# Substitutions at the interface of a nanobody and a FeoA family protein

The target was a FeoA family protein from Tepidibacter; the family is associated with bacterial uptake of ferrous iron.

Target sequence: MQTTLKDLDIEKKCIVIGLLNDGISRRRMLDLGIVPGALIEGIRKSPLGEPKLYKIKGALIALRKEETVNILVKIVEK

Starting nanobody: QVQLVESGGGLVQAGGSLRLSCAASGSISSLHKTGWYRQAPGKQRELVATINFFGNTVYADSVKGRFTISRDNAKNTVYLQMNSLKPEDTAVYYCRHSELRGGELYSYWGQGTQVTVSS

The predicted pose of the binder on its target:
Amino acid sequence: MQTTLKDLDIEKKCIVIGLLNDGISRRRMLDLGIVPGALIEGIRKSPLGEPKLYKIKGALIALRKEETVNILVKIVEK
Amino acid sequence: QVQLVESGGGLVQAGGSLRLSCAASGSISSLHKTGWYRQAPGKQRELVATINFFGNTVYADSVKGRFTISRDNAKNTVYLQMNSLKPEDTAVYYCRHSELRGGELYSYWGQGTQVTVSS
Repeated sequence: MQTTLKDLDIEKKCIVIGLLNDGISRRRMLDLGIVPGALIEGIRKSPLGEPKLYKIKGALIALRKEETVNILVKIVEK
Repeated sequence: QVQLVESGGGLVQAGGSLRLSCAASGSISSLHKTGWYRQAPGKQRELVATINFFGNTVYADSVKGRFTISRDNAKNTVYLQMNSLKPEDTAVYYCRHSELRGGELYSYWGQGTQVTVSS
């Protein structure tokens, strides 16, 4: 079932399906390792709910909804 | 393979409203994002608003509360309702459509439509 990275809850994991980000945003996401097949884990929200902290390829990366609404994922659970 | 037809621009007095339309035709992927950028003379093109196939929206701070983006899926048409227009909103407005086909991103620009807001 497809959704967006924005909807990934804390402590849940997902696999990236694809990105609708374009231009500079797309390049930045790809450089961070956000590519099809990548595993991402939701780690933490800021007090205001944005940005959210994700674990991507062992690194902790803060992302805002403006990027994450366009990162297509399949939610997985262990 | 996607064609974009923009309409709705024009001249309006400050405080007025306009609605822009961007109709997408051709073979359109179900995995897409459509929106509006604008470019004023002497400035770089900037994002105004986008809506993706899930209905998630993004707005530039300068237009929040005044502009509303929406989509009619049956017509593959995206609308930008622009209320409380200001002279600073004067620009050429471009539709941009992006979609995934086989995992690859394809992006298209419209020809642009002029919006002029007089004081």

The site on the target comprised strand residues Q2–T4, I17–L19 and L72, the loop L20–D22, and helical residues R26, E66, V69 and N70. Numbering is sequential along each chain and follows no antibody scheme.

All structures and changes in binding were computed, not measured. Each round altered the best design so far, called the template.

## 1. N52L and N56Q

The CDR2 substitutions N52L and N56Q gave a predicted loss. N52 had hydrogen-bonded to the backbone of target V69, which a leucine side chain cannot do. Q56 bonded to target T4, but binder K33 lost its polar links to target L20 and D22. The starting design remained the template.

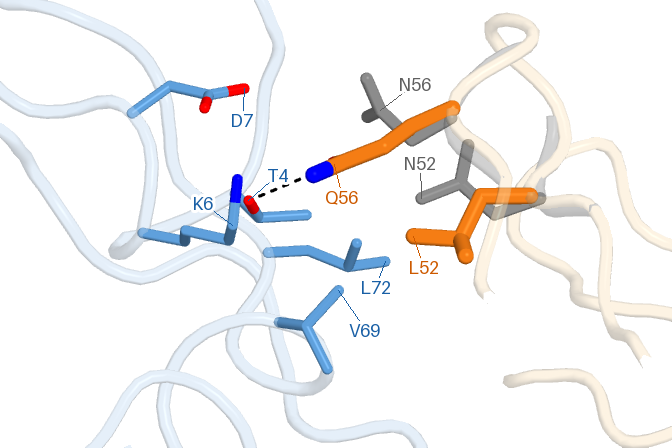
N52L and N56Q near target T4, V69 and L72, with the old binder overlaid on the new pose (old side chains gray, new orange, target blue). Throughout, dashed lines are the polar contacts of just the one model drawn; a bond that most other predictions lack is treated as absent in the text.

## 2. N56P and L105I

With N56P in CDR2 and L105I in CDR3, computed binding went down. Proline still lay against target V69, while isoleucine kept target L20 and R26 but no longer reached D22. Either loop stiffening or the altered branching could have been responsible.

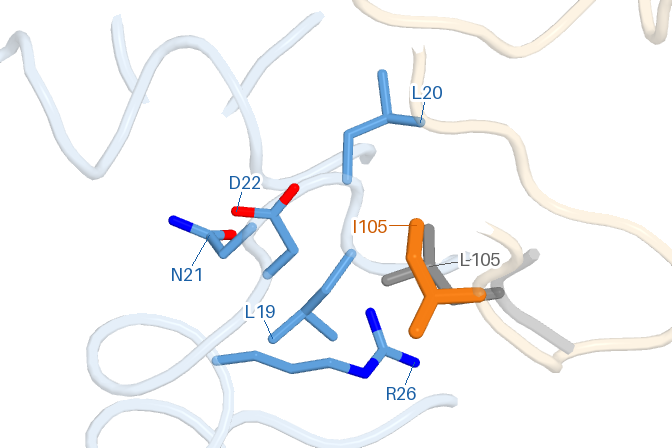
L105I beside target L20, D22 and R26.

## 3. F53N

F53N in CDR2 came out ahead in the prediction and entered the template. The phenyl ring had covered target L20 and L72, whereas asparagine only grazed L20. Binder K33 exchanged its salt bridge with target D22 for a hydrogen bond to target N70, and binder S98 also released D22. These contacts do not readily explain the gain.

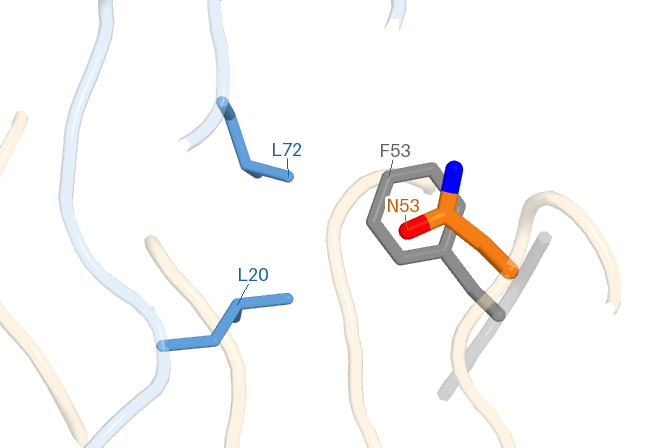
F53N beside target L20 and L72.

## 4. F54Y and E99N

Combining F54Y in CDR2 with E99N in CDR3 produced a large predicted loss. Tyrosine hydrogen-bonded to target Q2 and traded contact with T4 for L72, while binder position 99 lost a marginal contact with target L20. Such modest changes leave the size of the loss unexplained.

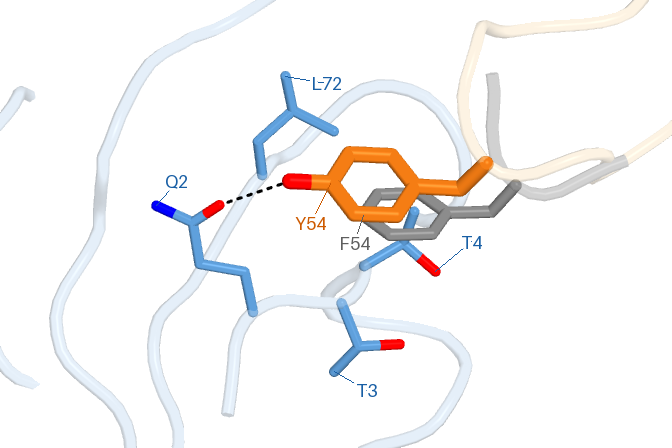
F54Y among target Q2, T3, T4 and L72.

## 5. T57E and L105D

After T57E in CDR2 and L105D in CDR3, computed binding fell sharply. Position 57 lost its backbone hydrogen bond to target K65. D105 formed a salt bridge with target R26 but gave up leucine's packing against L20, D22 and R26. The charge pair may have been poor compensation for that buried surface.

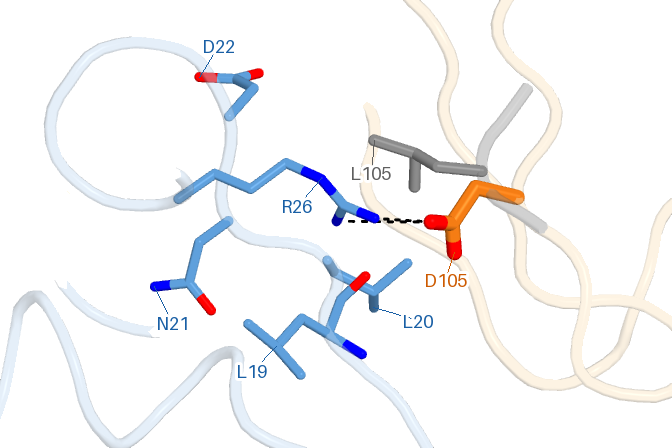
L105D near target L20, D22 and R26.

## 6. L31R, N53F and F54L

L31R in CDR1, with N53F and F54L in CDR2, brought a predicted gain, and all were carried forward. R31 kept contact with target L72 and added a hydrogen bond to Q2, as suits a long side chain with a polar tip. The restored F53 covered target Q2, L20 and L72, while L54 retained only target T3. Binder K33 and S98 re-engaged target D22, and binder N52 replaced K33 at target N70. No single substitution could be credited.

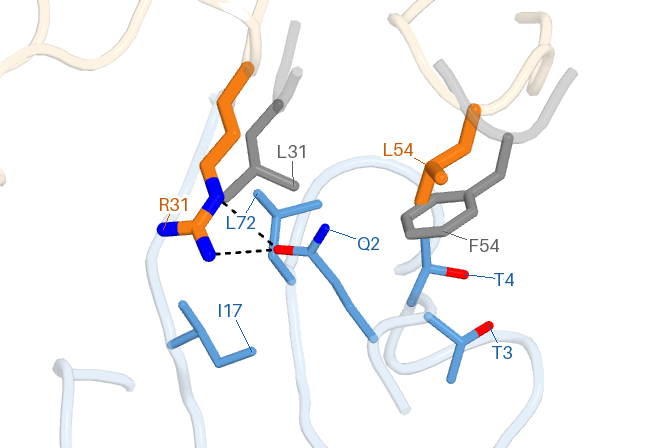
L31R and F54L near target Q2, T3 and L72.

## 7. S98I

On its own, S98I in CDR3 came out behind in the prediction. Serine's hydrogen bond to target D22 gave way to glancing contacts with L20 and D22. The salt bridge from binder K33 to D22 also disappeared, as did the bond from binder N52 to target N70, suggesting a wider disturbance of the polar network.

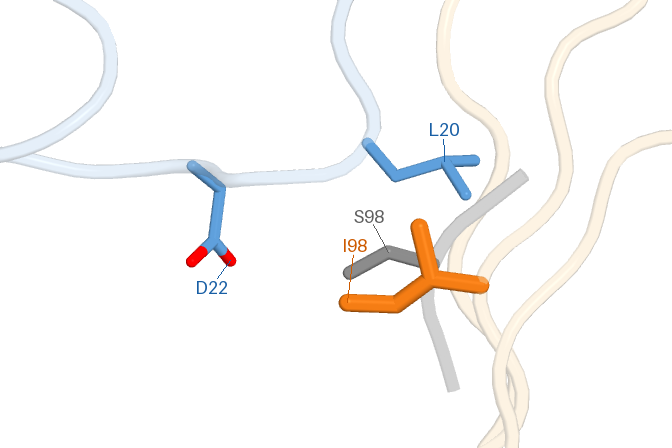
S98I beside target L20 and D22.

## 8. N52Y, F53W and S98D

A large predicted loss followed N52Y and F53W in CDR2 with S98D in CDR3. Y52 kept a hydrogen bond to target N70 but lost the one to the V69 backbone, while W53 still covered target L20 and L72. D98 replaced a hydrogen-bond donor with a negative charge beside target D22, a plausible source of repulsion.

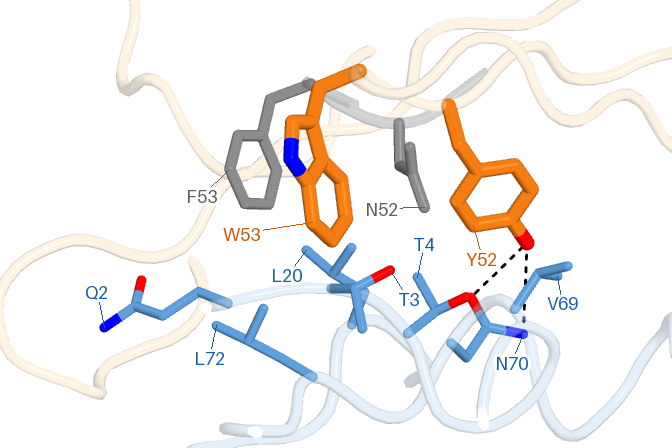
N52Y and F53W near target L20, V69, N70 and L72.

## 9. L105R

L105R in CDR3 sent computed binding far down. Arginine paired with target D22 and bonded to the N21 backbone, but also approached the positive R26. Binder K33 lost its own bridge to D22, and binder R31 left target Q2 and L72. Repulsion and competition for D22 probably outweighed the new bonds.

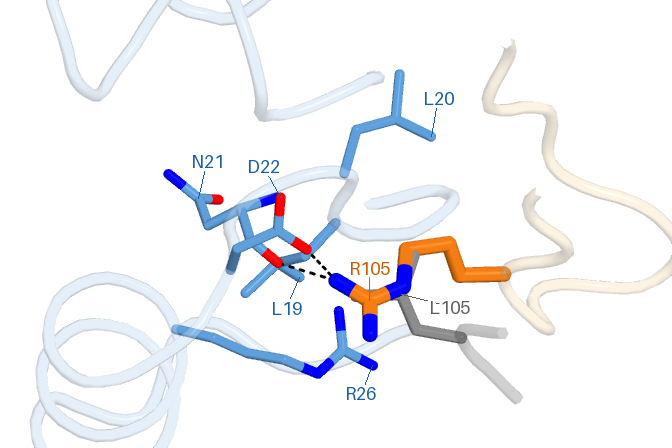
L105R beside target N21, D22 and R26.

## 10. F53W, E99S and S107R

The design carrying F53W in CDR2 with E99S and S107R in CDR3 finished far behind in the prediction. W53 exchanged target Q2 for T4, and position 99 stayed peripheral. R107 paired with target D22 close to R26, while binder K33 and S98 lost their bonds to D22. As in round 9, added positive charge may have been poorly accommodated.

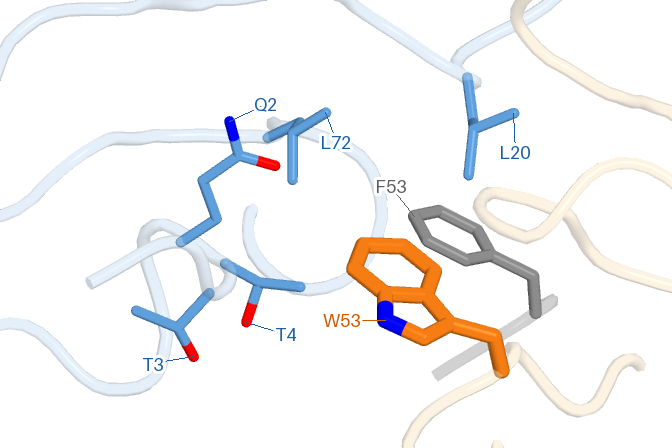
F53W among target Q2, T4, L20 and L72.

## 11. N56G and S98I

With N56G in CDR2 and S98I in CDR3, computed binding went up, and both joined the template. Glycine merely brushed target V69, where asparagine had rested. I98 lost serine's hydrogen bond but settled against target D22, and unlike in round 7, binder K33 and N52 kept their bonds. The backbone of binder G103 bonded to target R26, although binder L100 withdrew from target L19 and L20. Since S98I alone had fallen behind on the same template, N56G made the difference, perhaps by letting CDR2 relax.

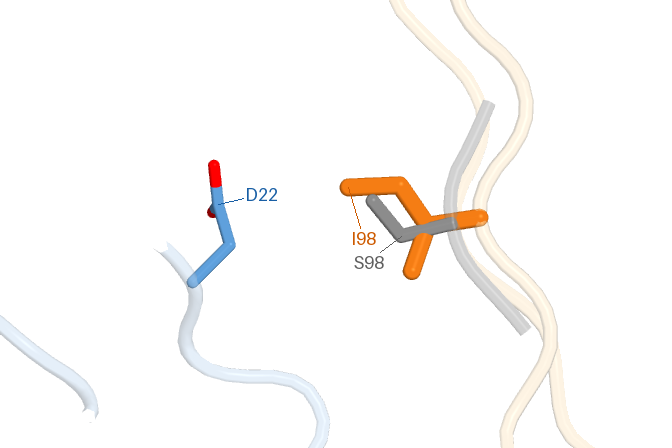
S98I beside target D22.

## 12. F53I and R96K

F53I in CDR2 and R96K in CDR3 resulted in a predicted loss. Lysine preserved the salt bridge with target D22, but isoleucine held none of the ring's contacts with target Q2, L20 and L72. Lost packing is a possible cause, although round 3 showed that an earlier template could do without the ring.

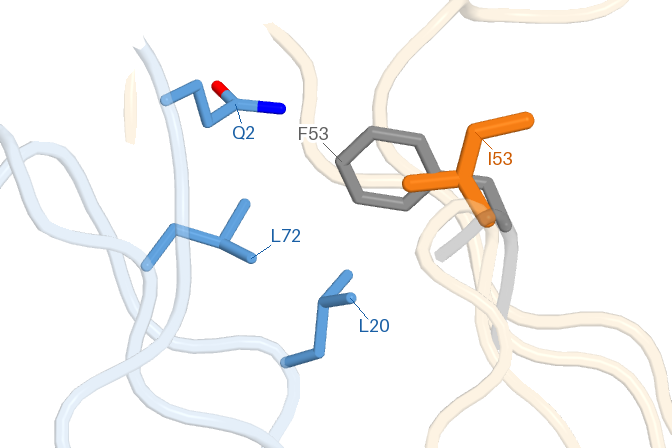
F53I near target Q2, L20 and L72.

## 13. F53T and L100V

When F53T in CDR2 accompanied L100V in CDR3, computed binding dropped steeply. Threonine made no lasting target contact, and position 100 shifted from target G18 to L20. Binder L105 lost target L20, and binder R31 moved its hydrogen bond from target Q2 to the I17 backbone. The shorter side chains may have covered the hydrophobic patch less well.

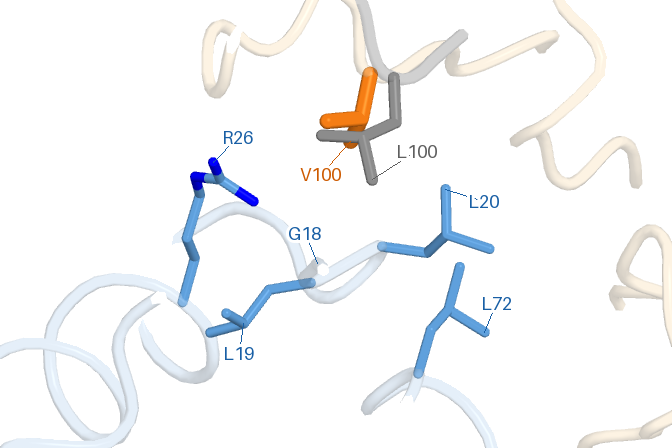
L100V near target G18, L19 and L20.

## 14. F53Y, R96M and L100I

F53Y in CDR2, with R96M and L100I in CDR3, gave a large predicted loss. Y53 kept target L20 and L72 and bonded to Q2 in place of binder R31, while I100 lay against target G18 and L20. Neutral methionine could not sustain the salt bridge with target D22, a likely cost that this combination did not isolate.

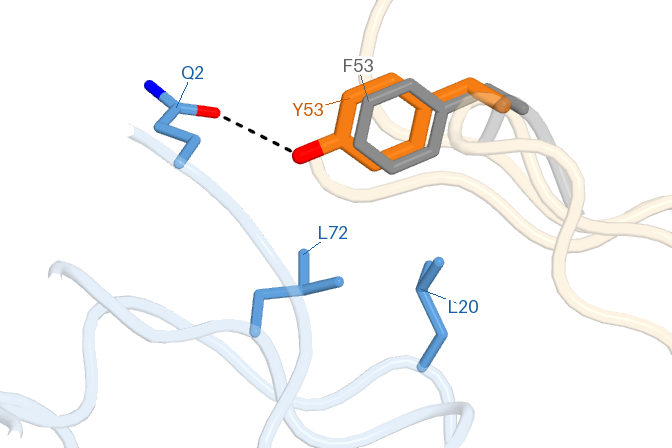
F53Y beside target Q2, L20 and L72.

## 15. G56A, L100F and L105F

Together, G56A in CDR2 and L100F and L105F in CDR3 came out far behind in the prediction. A56 met target V69, and F100 spread over target I17, G18 and L72, but F105 kept only target L20. Binder R31 lost target Q2 and L72, and binder K33 its bridge to target D22. The bulky rings may have shifted the neighbouring CDR1.

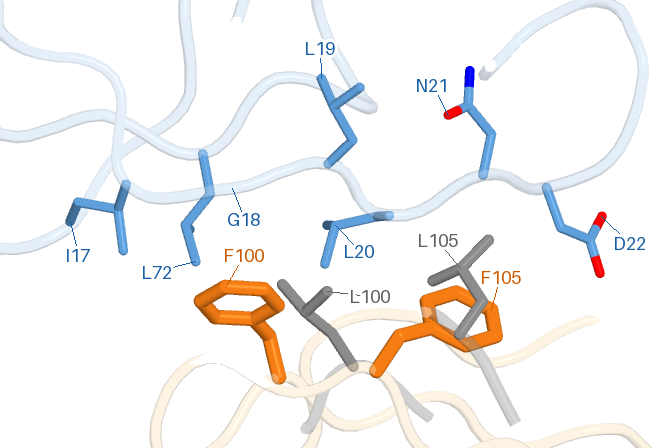
L100F and L105F near target I17, G18, L20 and L72.

## 16. L105S

L105S in CDR3 lowered computed binding. Leucine had spanned target L20, D22 and R26, whereas serine only skimmed L19 and R26. The links from binder G103 to target R26 and from framework K64 to target E66 also vanished. Serine was probably too small to fill this position.

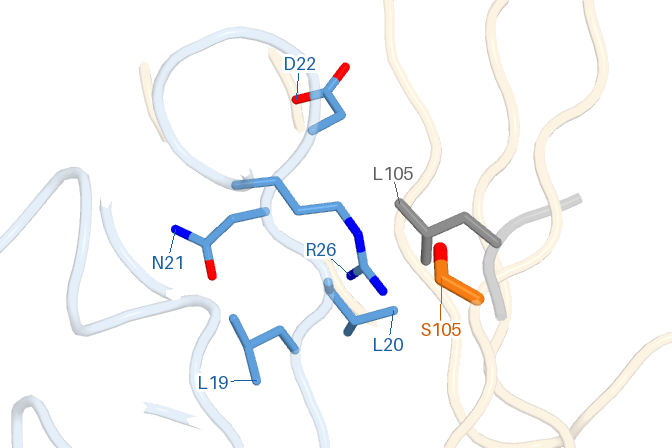
L105S near target L19, L20, D22 and R26.

## The final design and what the predictions favor

The best design came from round 11. It carried L31R, F54L, N56G and S98I and showed a large predicted gain over the start.

Final nanobody: QVQLVESGGGLVQAGGSLRLSCAASGSISSRHKTGWYRQAPGKQRELVATINFLGGTVYADSVKGRFTISRDNAKNTVYLQMNSLKPEDTAVYYCRHIELRGGELYSYWGQGTQVTVSS

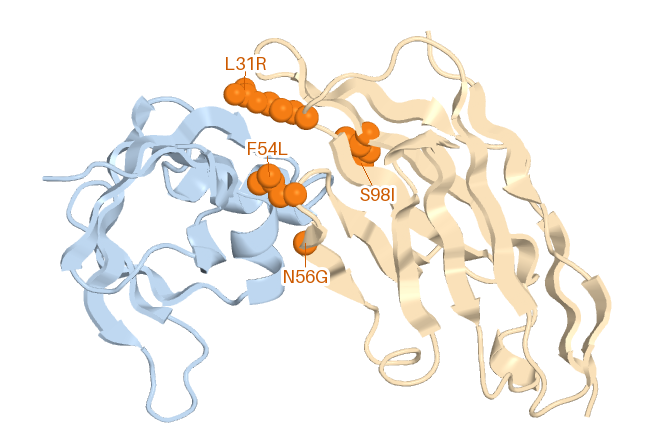
The final complex, with the target pale blue, the binder pale orange and the side chains that differ from the start as orange spheres.

The predictions favor a binder that surrounds target D22 with positive side chains at positions 33 and 96, and places a small hydrogen-bonding residue, N52, against target V69 and N70. Binder R31 and F53 covered target Q2 and L72, though the value of the ring depended on its context. Leucine was preferred at binder position 105, across target L20, D22 and R26, while binder V58 and K64 engaged target E66. Isoleucine at binder position 98 was favored only alongside glycine at 56.

The predictions argue against added charge of either sign near target D22 and R26, and against a small polar residue at binder position 105. Replacing binder N52, R96 or L100 also accompanied predicted losses, but always with other substitutions, so those cautions are less certain.